Side-chain changes in a nanobody against a Sphingobacterium DUF4240 protein

The nanobody covered a surface of helices and loops on its target, a DUF4240 domain-containing protein from Sphingobacterium, where aromatic side chains lay among polar and acidic ones. All structures were predicted, and the effect of each change was judged from a computed interface rather than measured.

Target sequence: MKDIEISEWFWSVINNANLNRDTLRELLDNFSKDELIRFQEEFVDASVELQEAPFTDYMEESEDGIEDIANWIVSNGKAFYFHILNNPGEIPNSVNDFTDQILYGIADEVCVEKYGESTGVY

Starting nanobody: QVQLQESGGGLVQPGGSLRLSCAASGDISSFIMMGWYRQSPGKQRELVATIFSDGSTYHVYSVKGRFTISRENAKNAWYLQMNSLKPEDTGVYYCHALDSGYENSWGQGTQVTVSS

Computed backbone of the complex, before any changes:
């Protein structure tokens, strides 16, 4: 069975960002490189779970659209994420109207800005 | 666009209780989630509790056992019962909803102050 070990630290950072990319950037600006890498790893781990069956069966999108939906669900926080895992019928067909709420990639951007290289985590 | 209005905030002594109400301008029976957040001065808004479409609830650890979220579909409202209040619970409390169209809506906030 799945073994998703996403820390309370990760979810706290997501919650504090309140679906706002600039707020997340400000929060992450105080992070070490190792913390940025860990944050990106946990984001990707949570998101990848949603990018496979049966969850993708509810998404009528391309690969990029599937990634956006998954990342949007993670961005909405722990409670919503686990609710969706148990209720995949509530997955939206598209999040094109909500791309400004997607928090994926901010850790990588901050890492490049502060440390000159990406997190290396996709 | 659904409009949300909080009420029930106020000044209370430590150990006291308050009940917050959120009134929605429309039918909440199809909402995906309804919740409460709080914000202390100079800090980011944080989640307190959520109730989902299926009636299941989530409470953050710091309020678990003291706060209870509930809803009343017939009144288009949800509530936060806050017991055993502590000074740390002081802040502006906002109600929040994610509707069936995946739109997020926020209230304007109600002040809760826990002080002797």
């Amino acid at each position: 069975m799945k073994d998703i070990e996403i820390s309370e630290w990760f979810w706290s950072v997501i919650n504090n960002a309140n679906l706002n990319r600039d707020t997340l950037r400000e929060l992450l600006d105080n992070f070490s490189k190792d913390e940025l890498i860990r944050f990106q790893e946990e984001f990707v781990d949570a998101s990848v779970e949603l990018q496979e069956a049966p969850f993708t069966d509810y998404m009528e999108e391309s690969e990029d659209g599937i990634e956006d939906i998954a990342n949007w669900i993670v961005s909405n926080g722990k409670a919503f994420y686990f609710h969706i895992l148990n209720n995949p019928g509530e997955i939206p067909n598209s999040v094109n109207d909500f791309t400004d709420q997607i928090l994926y990639g901010i850790a990588d951007e901050v890492c490049v800005e502060k440390y000159g290289e990406s997190t290396g985590v996709y | 666009q659904v409009q949300l209005q909080e009420s029930g905030g106020g000044l209370v002594q430590p150990g006291g209780s308050l009940r917050l109400s959120c009134a929605a301008s429309g039918d909440i029976s199809s909402f995906i989630m309804m919740g409460w957040y709080r914000q202390s001065p100079g800090k980011q808004r944080e989640l307190v509790a959520t109730i989902f479409s299926d009636g299941s609830t989530y409470h953050v650890y710091s309020v678990k056992g003291r706060f209870t979220i509930s809803r009343e579909n017939a009144k288009n409202a949800w509530y936060l019962q806050m017991n055993s209040l502590k000074p740390e619970d002081t802040g502006v409390y906002y109600c929040h909803a994610l509707d069936s169209g995946y739109e997020n809506s926020w209230g304007q906030g109600t002040q809760v102050t826990v002080s002797s």

Positions are numbered sequentially along each chain, not by an antibody scheme. Each variant was made from, and compared with, the best design so far, called the parent sequence.

Variant 1. Changing Y to R at position 102, in CDR3, ranked far worse than the parent sequence. The tyrosine had rested against target W72, E90, P92 and F98 and hydrogen-bonded to the E90 backbone. The arginine variant could not be placed reliably, suggesting that a flexible, charged chain was a poor substitute for a ring among these largely nonpolar neighbors.

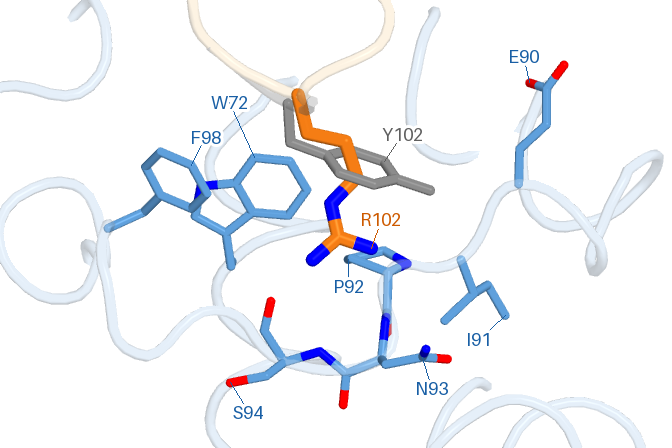
Y to R at position 102, overlaid on the parent's pose near W72, E90, P92 and F98, with the old side chain gray, the new one orange and target residues blue. In every panel, a dashed line is a polar contact in that particular model; the text goes by what most predictions agree on, which may be fewer bonds.

Variant 2. D to G at position 54 in CDR2, together with Y to F at position 102, scored below the parent sequence. The aspartate had only grazed target H83 and N87, and glycine made no lasting contact. Phenylalanine still met W72, P92 and F98 but lost E90, hydrogen bond included. Either change could have been responsible.

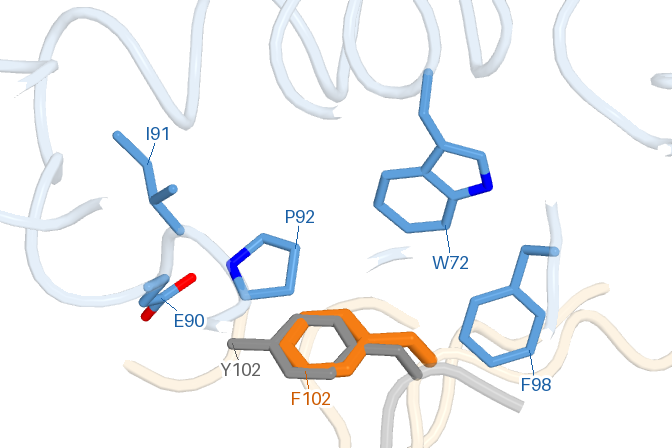
Y to F at position 102, with target W72, E90, P92 and F98.

Variant 3. With F to W at position 52 and D to T at position 54, both in CDR2, predicted affinity was much lower. F52 had lain against target A79 and H83, and the variant had no dependable binding mode. The larger tryptophan may have crowded that helix, though its effect was not separated from the threonine's.

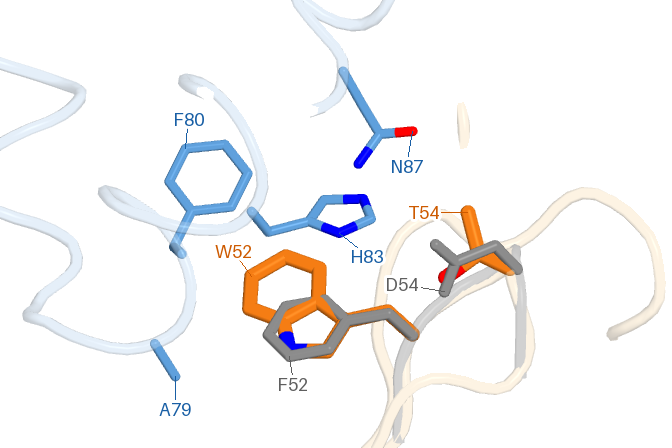
F to W at position 52 and D to T at position 54, overlaid on the parent's pose near A79, F80, H83 and N87.

Variant 4. Pairing S to N at position 56 in CDR2 with N to G at position 104 in CDR3 was computed to be strongly unfavorable. S56 had no regular partner on the target, whereas N104 had touched L19. Removing that side chain and loosening the loop was a plausible cause, but the pair was tested together and the resulting complex was uncertain.

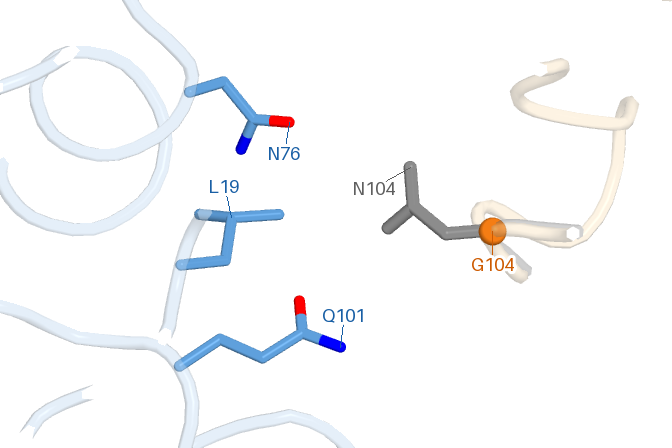
N to G at position 104, with target L19, N76 and Q101.

Variant 5. L to K at position 98, in CDR3, was predicted to bind worse. Lysine kept the leucine's contact with target F80 and added a hydrogen bond to N76. However, binder Y102 no longer leaned on target E90, and binder E103 left target F98. The new bond apparently did not make up for disturbing the rest of the loop.

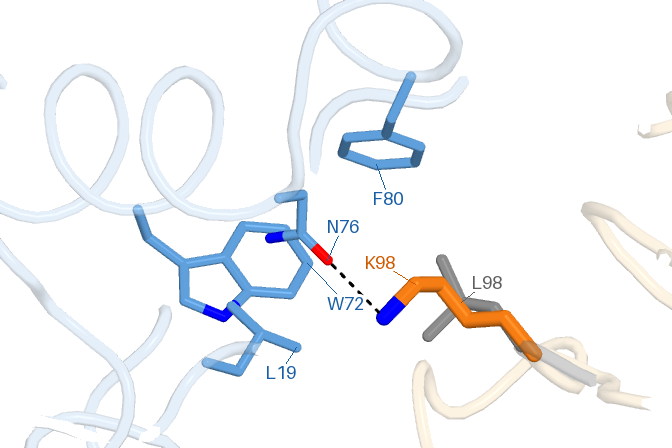
L to K at position 98, with target L19, W72, N76 and F80.

Variant 6. On its own, F to H at position 52 scored far below the parent sequence. The phenyl ring had covered target A79 and H83, while histidine left the nanobody without a well-defined position. This patch probably preferred a nonpolar partner to a polar ring.

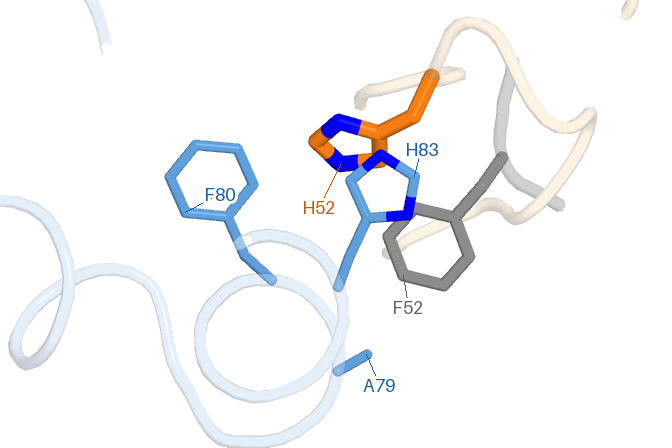
F to H at position 52, with target A79, F80 and H83.

Variant 7. A variant with N to V at position 104 ranked much worse, and no trustworthy complex emerged. Asparagine's contact with target L19 might seem to invite a hydrophobic replacement, but the polar N76 and Q101 were also nearby. Valine cannot hydrogen-bond through its side chain, and its branched shape may have fitted poorly.

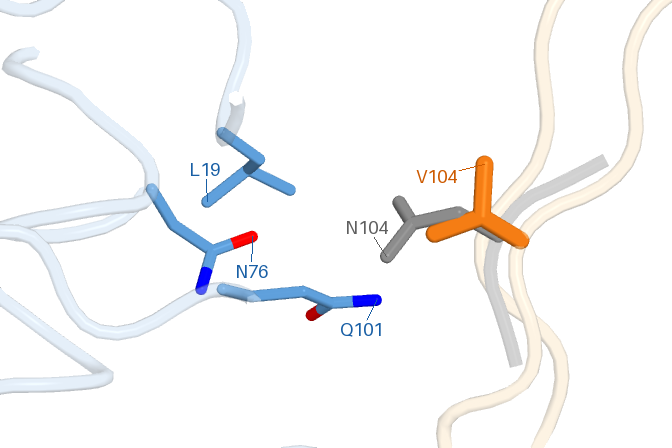
N to V at position 104, with target L19, N76 and Q101.

Variant 8. Predicted affinity was lower with I to T at position 32, in CDR1. Both residues touched target F80, so the contacts did not explain the difference. The smaller, more polar threonine may simply have covered the ring less well.

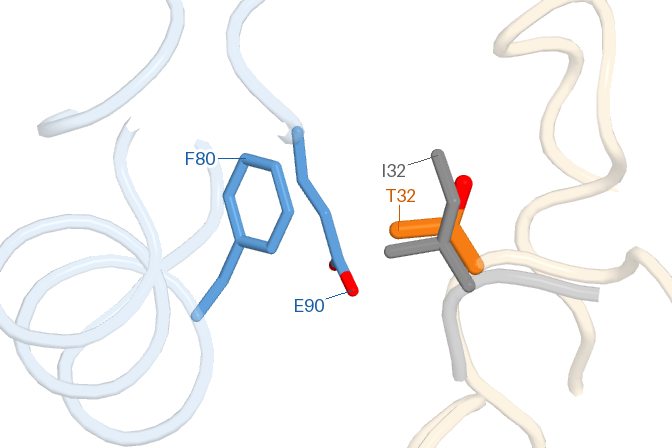
I to T at position 32, with target F80 and E90.

Variant 9. Y to V at position 102 and E to Y at position 103 were together predicted to bind far worse. Both original CDR3 residues had contacted target F98, and the variant could not be positioned with confidence. Valine lacked the tyrosine's reach and hydroxyl, and adding a ring next door evidently did not rescue the design.

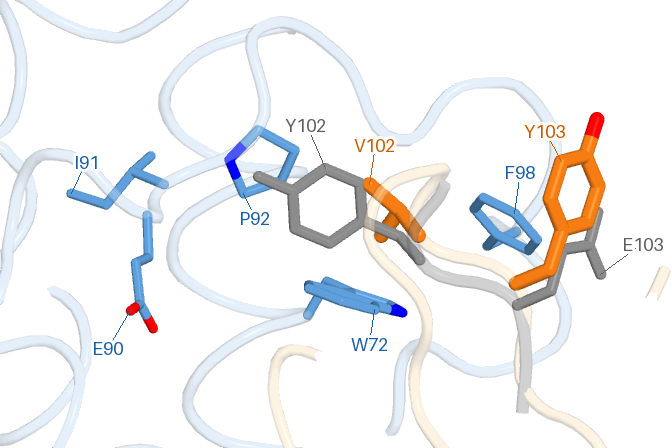
Y to V at position 102 and E to Y at position 103, with target W72, E90, P92 and F98.

Variant 10. S to G at position 56 ranked about level with the parent sequence, which was retained. Neither residue engaged the target consistently, so the serine side chain seemed to contribute little.

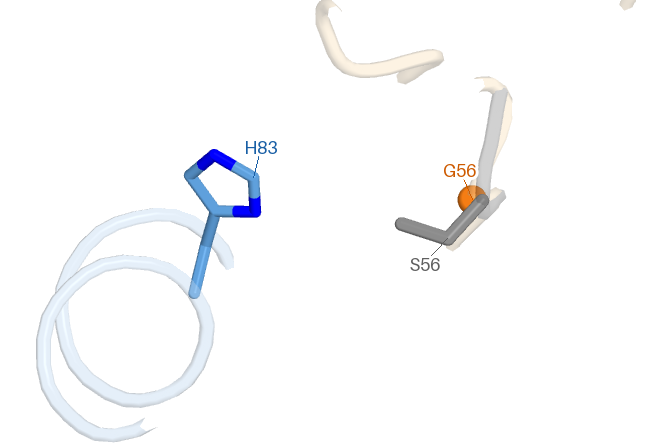
S to G at position 56, with target H83.

Variant 11. The combination of S to N at position 53 in CDR2 and Y to D at position 102 was computed to be highly unfavorable. Both original residues had hydrogen-bonded to target E90, serine to the residue and tyrosine specifically to its backbone. No reliable arrangement was found for the variant. Aspartate removed the ring and may have been repelled by E90, but the blame could not be divided.

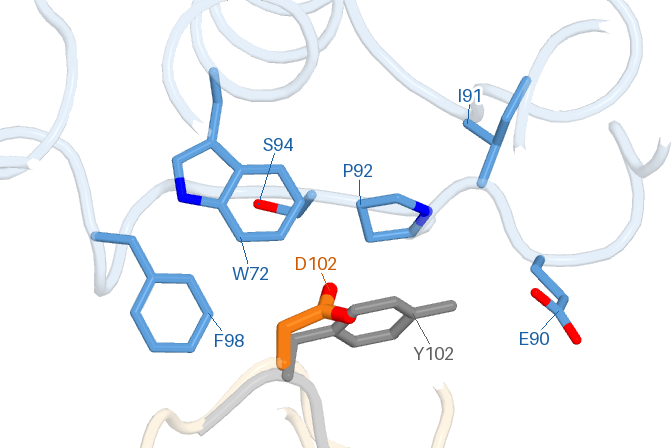
Y to D at position 102, overlaid on the parent's pose near W72, E90, P92 and F98.

Variant 12. I to L at position 32, with D to T at position 54, scored above the parent sequence, and both changes were carried forward. Leucine met target E90 where isoleucine had met F80. Threonine, like aspartate, only brushed H83 and N87, while binder W106 gained a hydrogen bond to target N18. A better fit in CDR1 or one less negative charge near E90 might have helped, but neither change was tested alone.

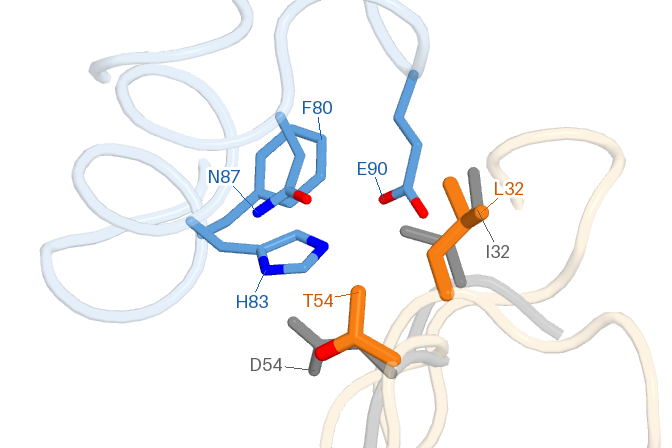
I to L at position 32 and D to T at position 54, with target F80, H83, N87 and E90.

Variant 13. M to R at position 33 in CDR1, plus Y to M at position 58 in CDR2, ranked far worse than the new parent sequence. M33 had sat against target A79 and F80, whereas Y58 had only skimmed K78. The variant's placement was uncertain. A charge on that nonpolar patch was the likelier problem, although this was not isolated.

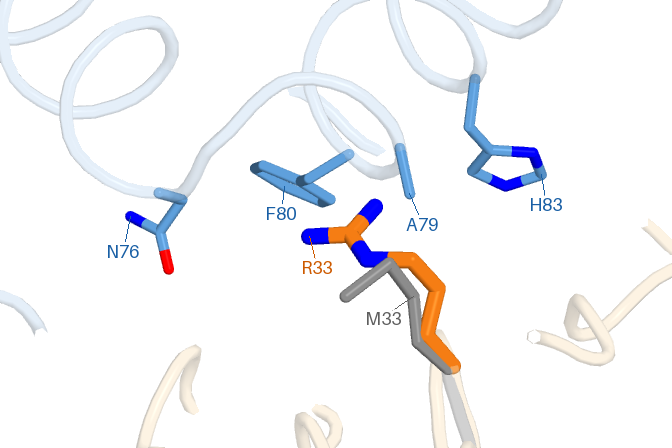
M to R at position 33, overlaid on the parent's pose near N76, A79, F80 and H83.

Variant 14. After T to S at position 54 and N to T at position 104, predicted affinity was far lower, with no settled binding mode. T54 had been at the fringe of target H83 and N87, but N104 had both touched L19 and hydrogen-bonded to N76. As with valine, a short, branched residue may have failed to replace the amide, though the serine could also have contributed.

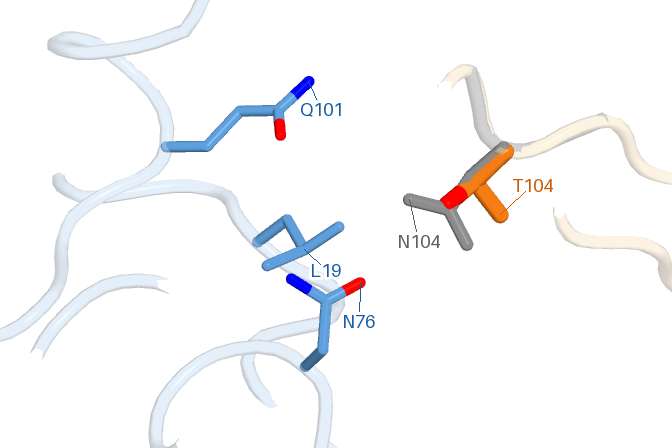
N to T at position 104, overlaid on the parent's pose near L19, N76 and Q101.

Variant 15. The single change of F to L at position 52 was predicted to bind better and entered the parent sequence. Leucine kept the contacts with target A79 and H83. Binder T50 now reached A79, and framework residues Y37 and L47 met target N18 and N15, respectively. In exchange, binder Q44 let go of N16 and W106 lost its bond to N18. Given the tryptophan and histidine results, a smaller side chain that stayed nonpolar seemed to let the nanobody settle more comfortably.

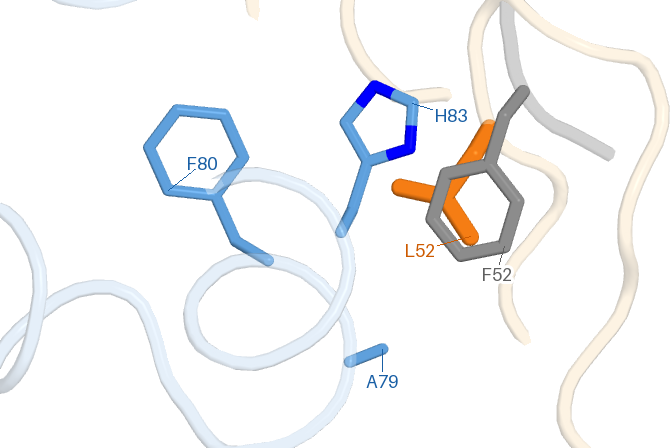
F to L at position 52, with target A79, F80 and H83.

Variant 16. Y to F at position 102, this time alone, scored far below the parent sequence. The ring still lay against target W72, P92 and F98, but the E90 contact and backbone hydrogen bond disappeared. Since the residues differ only by a hydroxyl, that group appeared to be an important anchor.

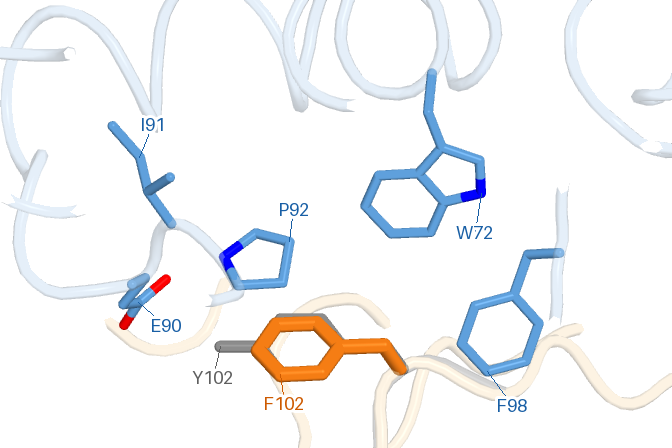
Y to F at position 102, with target W72, E90, P92 and F98.

Variant 17. L to A at position 98 combined with Y to L at position 102 ranked far worse and gave no credible complex. Binder L98 had bridged target W72 and F80, and Y102 had also rested on W72. Shrinking both probably left this aromatic surface poorly covered, besides removing the bond to E90.

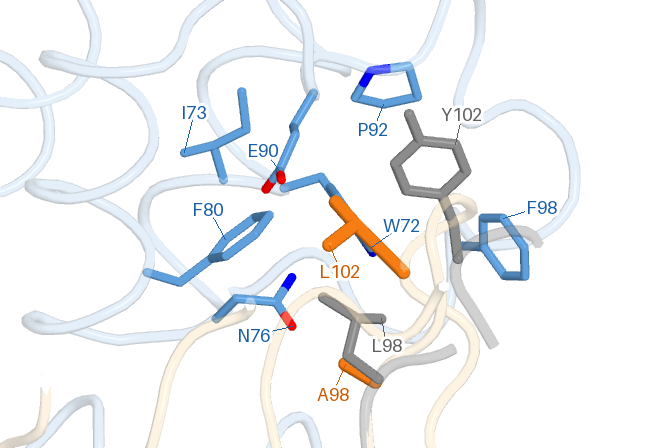
L to A at position 98 and Y to L at position 102, overlaid on the parent's pose near W72, F80, E90, P92 and F98.

Variant 18. Introducing S to V at position 53 and T to V at position 54 was computed to be very unfavorable. S53 had hydrogen-bonded to target H83 and E90, which valine scarcely reached. Position 54 kept its contact with H83, while binder Y58 lost target A79. The missing serine bonds offered the simplest explanation, although the changes came together.

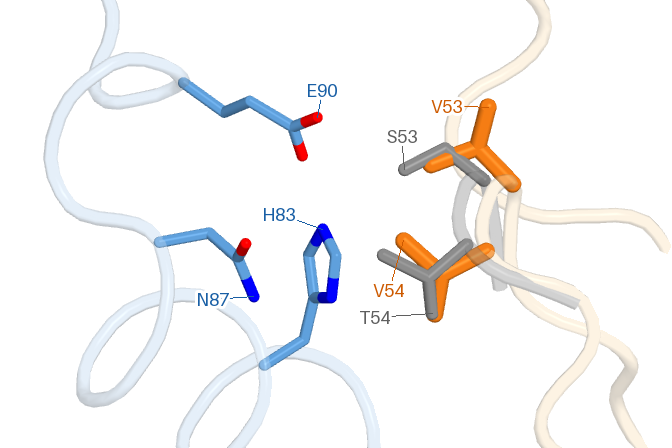
S to V at position 53 and T to V at position 54, with target H83, N87 and E90.

The best design overall was variant 15, carrying I to L at position 32, F to L at position 52 and D to T at position 54. It ranked far better than the starting nanobody, and its interface was predicted with confidence.

Final nanobody: QVQLQESGGGLVQPGGSLRLSCAASGDISSFLMMGWYRQSPGKQRELVATILSTGSTYHVYSVKGRFTISRENAKNAWYLQMNSLKPEDTGVYYCHALDSGYENSWGQGTQVTVSS

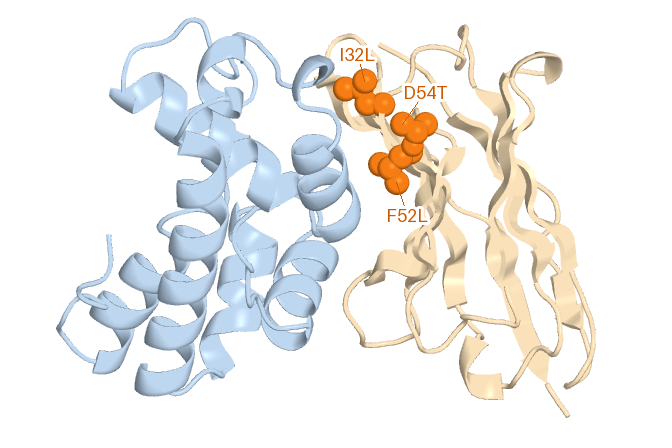
The final complex, with the target pale blue, the nanobody pale orange and side chains that differ from the start as orange spheres.

For this target, the predictions favored tyrosine at binder position 102, with its ring against W72, P92 and F98 and its hydrogen bond to the E90 backbone. They favored medium-sized nonpolar side chains, binder L32, M33, L52 and L98, over the patch formed by target W72, A79, F80 and H83. Polar partners belonged at its edges: binder S53 bonded to H83 and E90, and N104 to N76 and Q101. Threonine at position 54 lay against H83, and position 56 tolerated glycine.

The predictions argued against losing the hydroxyl at position 102, placing polar or charged residues at positions 32, 52 or 98, and replacing N104 with a branched side chain. Evidence from paired changes also cautioned, less firmly, against arginine at position 33, tryptophan at position 52 and giving up serine at position 53.